Researcher: The target is a hemerythrin domain-containing protein from Wohlfahrtiimonas.

Target sequence: MKRDPRLIEFSREHHSALKLGLLIKNSDDLPLLIKEIKKAKGMLLNHFAEEETDLLSIMNEMNSPNLVAQFESDHKQLRAYLHQSELALDDVKAFGALLTSHSRFEEKELFQAIQAYWAETETGNQ

Starting nanobody, numbered sequentially along its chain: QVQLVESGGSLVQPGGSLRLSCAASGRISLINVMGWFRQAPGKEREFVAAIRLSDGSTNYADSAKGRFTLSRDNTKNTVYLQMNSLKPDDTAVYYCAAGFRTLYVELEERYDYWGQGTQVTVSS

Computed backbone of the complex, before any changes:
């Protein structure tokens, strides 16, 4: 399914998140990983806030409580990592794994469901 | 897939008023915010004001606060920028813009659709 114009920039932000996740997976250089996470923190926090602001009401209209629960839980855990003052390597590895699985969840499950919902509910608006 | 058509740009004396209009057409479901930017000769385009289409909440640039009012009609396809107490520094091409994401509405990258612009000139 082609990405809907309303979701394209969110998907580009997911590509950035997945690059960070891959770097975290493939490196044990903690100072480097902390530096890269700090560089990404602003974009990631804004990304979460913007999805919550502009997409959460759509998800609630879809009556998809399992999708909403995973979305909110992942955002809460990712924010918790990003606000920690110290991260050990194990914490960084857990953050990277969650960032990756969350980004894939949004691309492959959540955004597909949102697009299907829009296609069903907006046919009279075209 | 959204078209924006501005109107109302004119020549006006300092201290005067103008109302700019922007009508949106096409796939209106693609947009949640409409706003105004302006570009004076030799300057970068800058944010003026934005309004969220769902609840009517607004953001204004500091240069617009107290003088400009952004509103929408009840049909939600047209927004108005009422500009009072105009100054020569307000001389610019004013662009209507529309987008989906409603945080950080002062940033140009929030807006996927742009009008062709309408000239406002404030001169004695």
């Amino acid at each position: 399914m082609k990405r809907d114009p309303r979701l394209i920039e969110f998907s580009r932000e997911h590509h950035s998140a997945l690059k960070l996740g891959l770097l975290i997976k493939n490196s044990d250089d903690l100072p480097l990983l902390i530096k890269e996470i700090k560089k990404a923190k602003g974009m990631l926090l804004n990304h979460f806030a913007e999805e919550e602001t502009d997409l959460l009401s759509i998800m609630n209209e879809m009556n998809s409580p399992n999708l909403v629960a995973q979305f909110e839980s992942d955002h809460k855990q990712l924010r918790a990592y990003l606000h920690q003052s110290e991260l050990a390597l194990d914490d960084v590895k857990a953050f990277g794994a969650l960032l990756t699985s969350h980004s894939r969840f949004e691309e492959k499950e959540l955004f597909q469901a949102i697009q299907a919902y829009w296609a069903e509910t907006e046919t009279g608006n075209q | 897939q959204v078209q924006l058509v501005e109107s109302g740009g004119s020549l006006v004396q300092p201290g005067g008023s103008l109302r700019l209009s922007c009508a949106a057409s096409g796939r209106i479901s693609l947009i949640n915010v409409m706003g105004w930017f302006r570009q004076a000769p030799g300057k970068e385009r800058e944010f003026v004001a934005a309004i969220r289409l769902s609840d009517g909440s607004t953001n204004y640039a500091d240069s617009a606060k107290g003088r400009f009012t952004l509103s929408r009609d009840n049909t939600k396809n047209t927004v108005y920028l009422q500009m009072n107490s105009l100054k020569p520094d307000d001389t610019a091409v004013y662009y209507c813009a529309a987008g989906f994401r409603t945080l950080y509405v002062e940033l140009e990258e929030r807006y996927d659709y742009w009008g062709q612009g309408t000239q406002v000139t404030v001169s004695s």

Modeller: All structures and binding changes here are computed predictions, not measurements.

Researcher: What does T102S in the binder's CDR3 do?

Modeller: It is predicted to be advantageous and becomes the working design. Serine keeps threonine's backbone and side-chain hydrogen bonds to target Asp54, giving up only the packing against it. Binder Arg101 also gains contact with target Glu9. The hydroxyl seems to be the useful part beside this carboxylate.

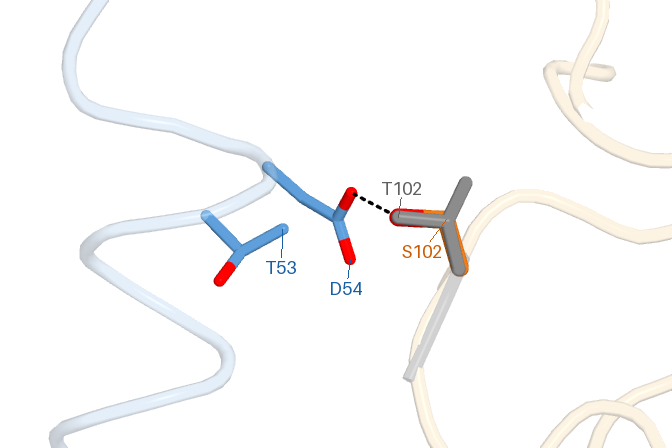
T102S near target Thr53 and Asp54, with the old side chain gray, the new one orange and target residues blue. These views use one predicted model apiece and draw its polar contacts as dashes; a bond that most other predictions lack is treated as absent in the text.

Researcher: What about S29W in CDR1 with R101N in CDR3?

Modeller: That candidate ranks far worse, with no reliable binding arrangement. Ser29 had a backbone hydrogen bond to target Arg6, while Arg101 lay against target Glu9 and Phe10 and formed salt bridges with Glu13 and Glu50. Losing that charge could be costly, but either substitution may be responsible.

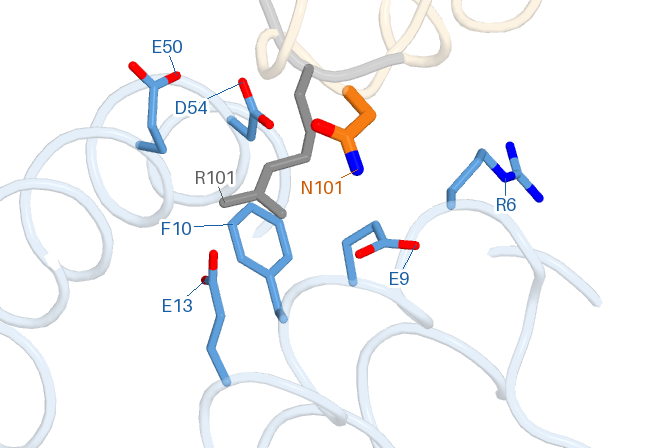
R101N among target Glu9, Phe10, Glu13 and Glu50.

Researcher: And L30W in CDR1?

Modeller: It is predicted to be very damaging. Leu30 rests against target Pro5 and Arg6, whereas the tryptophan candidate cannot be placed with confidence. The indole may be too bulky for that spot in this arrangement.

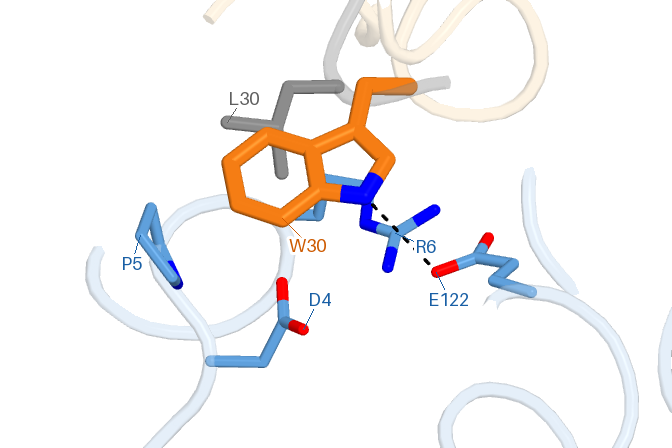
L30W near target Pro5 and Arg6.

Researcher: How does R101H fare?

Modeller: It ranks far worse, and no dependable complex emerges. Histidine is shorter than arginine and mostly uncharged, so it probably cannot replace the salt bridges to target Glu13 and Glu50. This points to a long, positive side chain for the acidic patch.

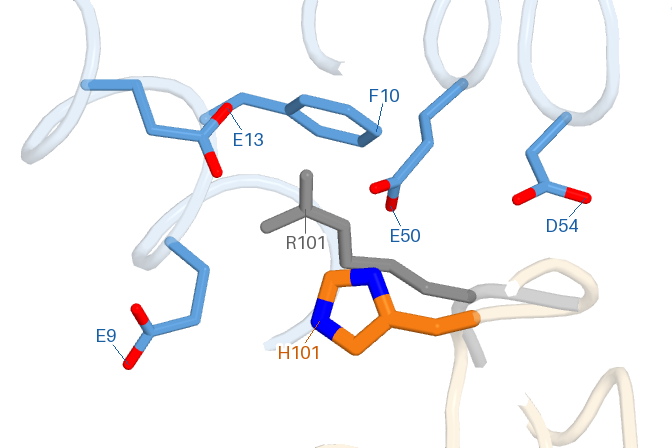
R101H, laid onto the earlier design's pose, near target Phe10, Glu13 and Glu50.

Researcher: What happens with S29Y?

Modeller: It is predicted to destabilize the complex. Tyrosine reaches target Glu122, but the backbone hydrogen bond to Arg6 disappears, as does binder Leu30's contact with target Pro5. Binder Arg27 is no longer close to the like charge of Arg6, yet that apparently does not compensate.

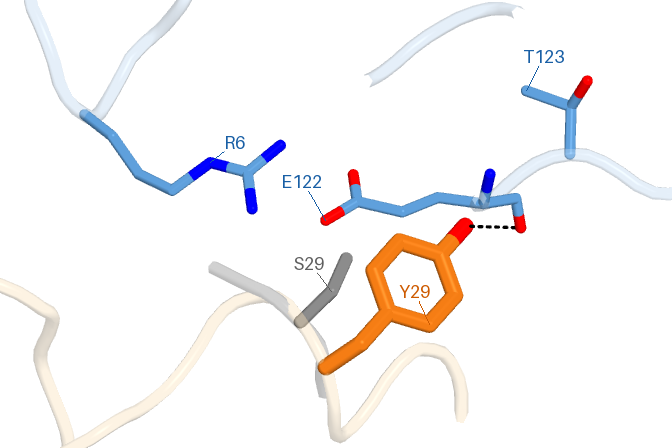
S29Y near target Arg6 and Glu122.

Researcher: And S29G?

Modeller: This candidate ranks far worse. The backbone bond to target Arg6 survives, and binder Asn32 gains a hydrogen bond to target Asp54, so the contacts do not explain the drop. Glycine might make the loop too flexible.

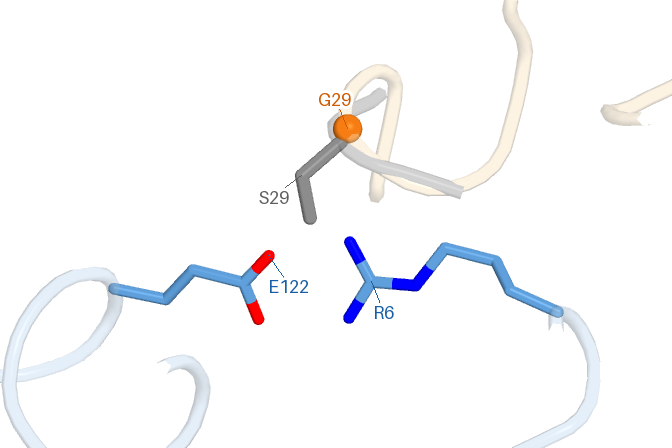
S29G near target Arg6 and Glu122.

Researcher: What does L30Y do?

Modeller: It is predicted to be damaging. Tyrosine lies against target Pro5 and Arg6 as leucine does. Binder Arg27 leaves the vicinity of Arg6, hydrogen-bonding to the target's Asn125 backbone and touching Gln126. Those changes look harmless, so the cause is unclear.

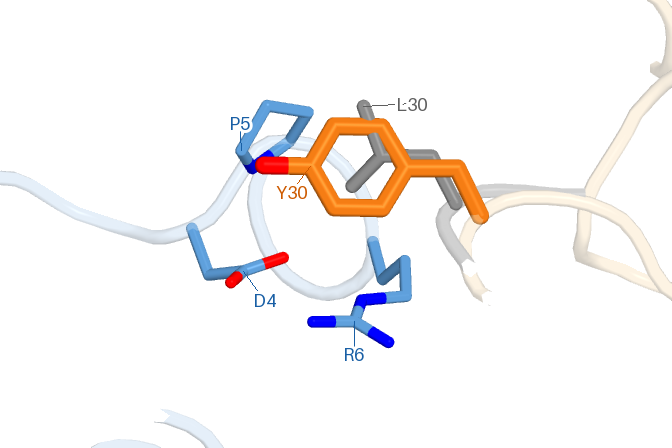
L30Y beside target Asp4, Pro5 and Arg6.

Researcher: How about S29R?

Modeller: It is predicted to destabilize the complex greatly, although it keeps the backbone bond to target Arg6 and adds contact with Glu122. With smaller and larger replacements both ranking worse, serine's compact, polar side chain may suit this loop in ways the contacts do not reveal.

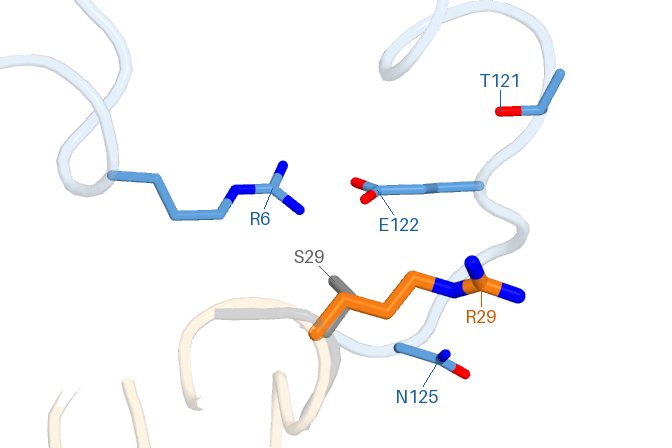
S29R near target Arg6, Thr121 and Glu122.

Researcher: What about L103M with E109S, both in CDR3?

Modeller: The pair ranks better and becomes the working design. Methionine covers target Ala49, Glu50 and Thr53 just as leucine did, neither residue at 109 makes a lasting target contact, and binder Arg101 loses its packing with target Glu9. A more flexible side chain at 103 could help, as could less negative charge near an acidic target, but the effects cannot be separated.

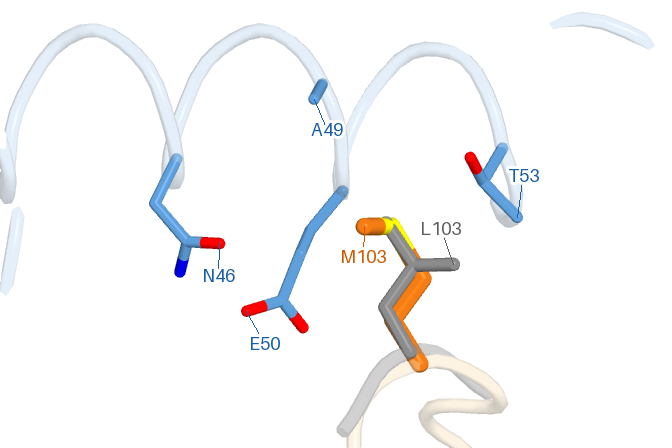
L103M against target Ala49, Glu50 and Thr53.

Researcher: And S29L with F100L in CDR3?

Modeller: Together they are predicted to be very damaging. Ser29 by now also touches and hydrogen-bonds to target Glu122; leucine keeps that touch and the backbone bond to Arg6 but cannot make the side-chain bond. Phe100 lay against target Arg6, Asp54 and Leu55, whereas Leu100 reaches only Pro5. Binder Arg101 regains contact with target Glu9. The lost ring and the lost hydroxyl are both plausible causes.

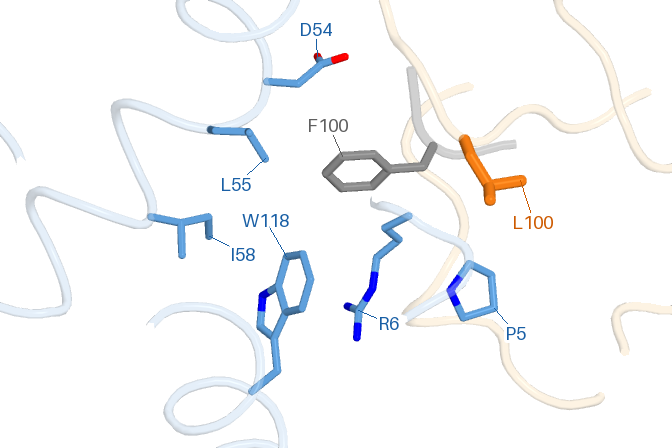
F100L near target Pro5, Arg6, Asp54 and Leu55.

Researcher: What happens when L30W is combined with M103F?

Modeller: The pair is predicted to stabilize the complex and is carried forward. The binder shifts on the target. Where Leu30 met Pro5 and Arg6, Trp30 nestles against target Ile58, Trp118, Thr121 and Glu122 and hydrogen-bonds to Glu61. That surface plausibly suits a broad ring with a hydrogen-bond donor. Phe103 keeps target Glu50 and Thr53 but trades Ala49 for Asp54.

Binder Arg27 exchanges its proximity to target Arg6 for a salt bridge with Glu61 and contact with Thr121, and framework Gln1 meets target Glu122. Ser29 loses its bonds to Arg6 and Glu122, finding target Ser57 and Glu61 instead. Since L30W alone ranked far worse in an earlier background, its value seems to depend on the rest of the binder.

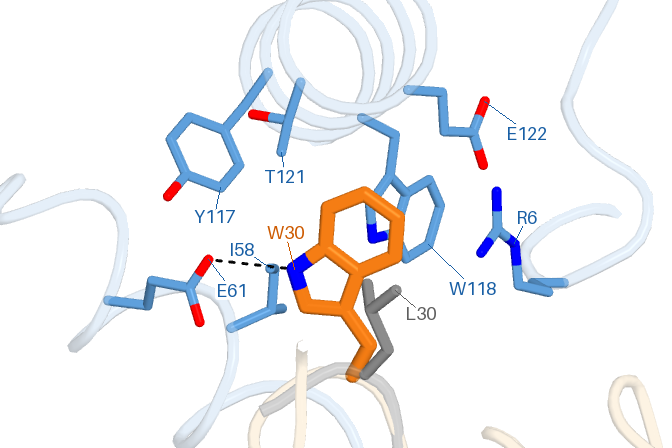
L30W, with the old binder laid onto the new pose, near target Ile58, Glu61, Trp118 and Glu122.

Researcher: How do S29T and F103Y fare together?

Modeller: They rank far worse, leaving no trustworthy model of the complex. Ser29 fits against target Ser57 and Glu61, hydrogen-bonding to both, and Phe103 lies over Glu50, Thr53 and Asp54. An added methyl or hydroxyl might crowd either site, but neither substitution can be singled out.

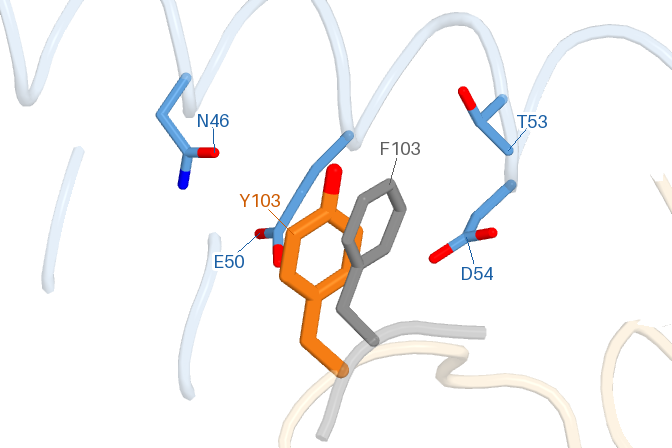
F103Y near target Glu50, Thr53 and Asp54.

Researcher: What does Y104N in CDR3 do?

Modeller: It is predicted to be advantageous and joins the working design. Tyr104 originally touched target Asn46 and Glu50, but in the shifted arrangement it has no stable target contact, and neither does asparagine. The contacts therefore leave the gain unexplained.

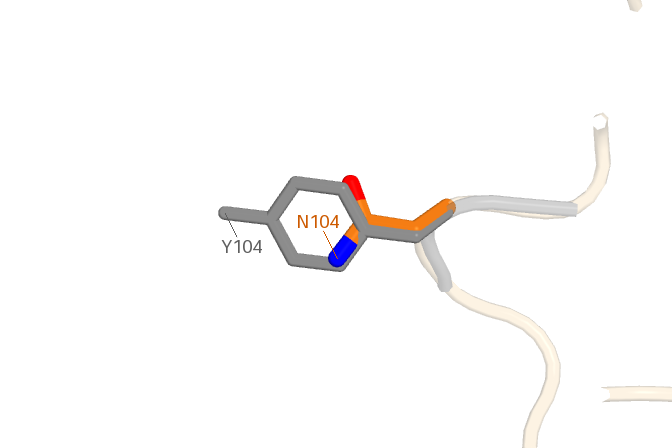
Y104N, with no target residue close enough to be drawn.

Researcher: And the reversion W30L?

Modeller: It is predicted to destabilize the complex greatly. Trp30 spans target Ile58, Tyr117, Trp118, Thr121 and Glu122 and bonds to Glu61, while leucine reaches only Glu122. Binder Gln1 and Asp112 also lose contact with target Glu122 and Arg6, respectively, though Arg27 gains a hydrogen bond to target Thr121. This single change supports tryptophan as an anchor in the current arrangement.

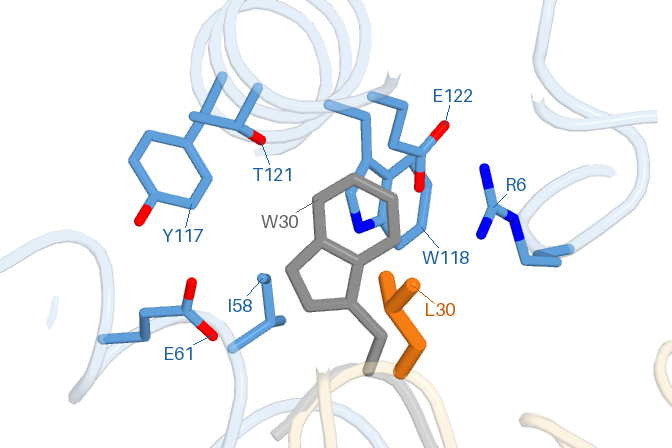
W30L near target Ile58, Glu61, Tyr117, Trp118 and Glu122.

Researcher: What about N32A in CDR1?

Modeller: It ranks far worse, and the binder's placement becomes uncertain. Asn32 rests against target Asp54 and hydrogen-bonds to its backbone. Alanine has no amide to make that bond, which probably helps hold CDR1 against the helix.

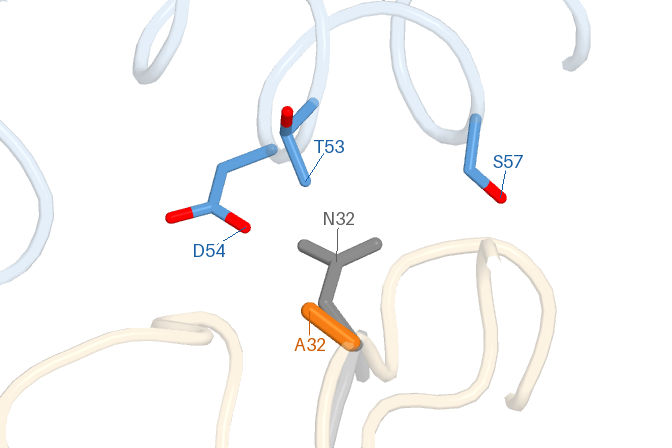
N32A, laid onto the earlier design's pose, near target Thr53, Asp54 and Ser57.

Researcher: And N32T with R52V in CDR2?

Modeller: That pair is predicted to be very damaging, with no credible docked structure. Threonine is polar but may be too short to reproduce Asn32's bond to the target's Asp54 backbone. Arg52 only grazes target Thr53. The alanine result makes position 32 a suspect, though R52V could contribute.

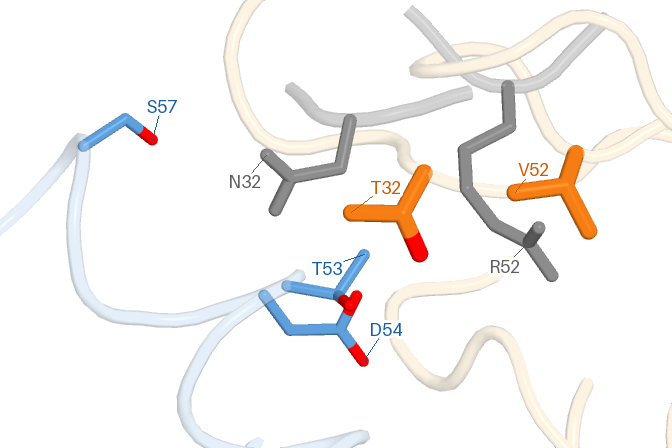
N32T and R52V near target Thr53, Asp54 and Ser57.

Researcher: Which design is best overall?

Modeller: The one carrying L30W, T102S, L103F, Y104N and E109S. It ranks far better than the start, and its predicted interface is confident.

Its sequence: QVQLVESGGSLVQPGGSLRLSCAASGRISWINVMGWFRQAPGKEREFVAAIRLSDGSTNYADSAKGRFTLSRDNTKNTVYLQMNSLKPDDTAVYYCAAGFRSFNVELESRYDYWGQGTQVTVSS

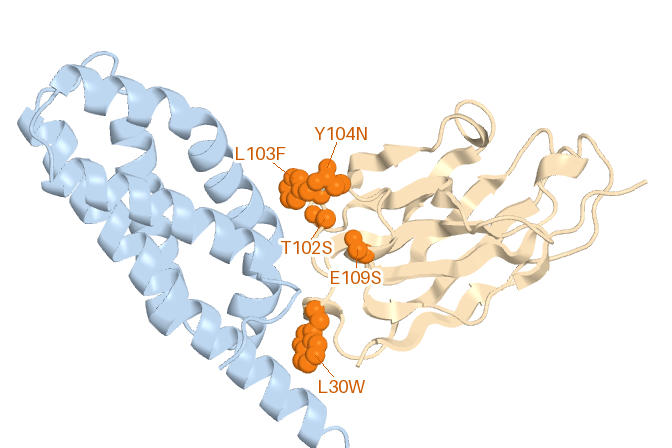
The whole final complex, with the target pale blue, the binder pale orange and side chains that differ from the start as orange spheres.

Researcher: What does this target want from a binder?

Modeller: The predictions favor aromatic packing combined with positive charge and compact hydrogen-bonding groups. Binder Trp30 covers the target patch around Ile58, Tyr117 and Trp118. Phe100 lies against target Arg6, Asp54, Leu55, Ile58 and Trp118, and Phe103 against Glu50, Thr53 and Asp54, although neither phenylalanine's contribution is isolated.

The target's acidic residues pair with binder arginines: Arg101 with Glu9, Glu50 and Asp54, Arg110 with Glu9, and Arg27 with Glu61. Small polar side chains complete the fit, with binder Asn32 and Ser102 bonding to target Asp54, and Ser29 to Ser57 and Glu61.

The predictions argue against replacing Ser29, removing Asn32's amide, giving up Arg101's reach and charge, or shrinking Trp30 once it occupies its patch. They favor that tryptophan only in the shifted arrangement, so a substitution is best judged together with the residues around it.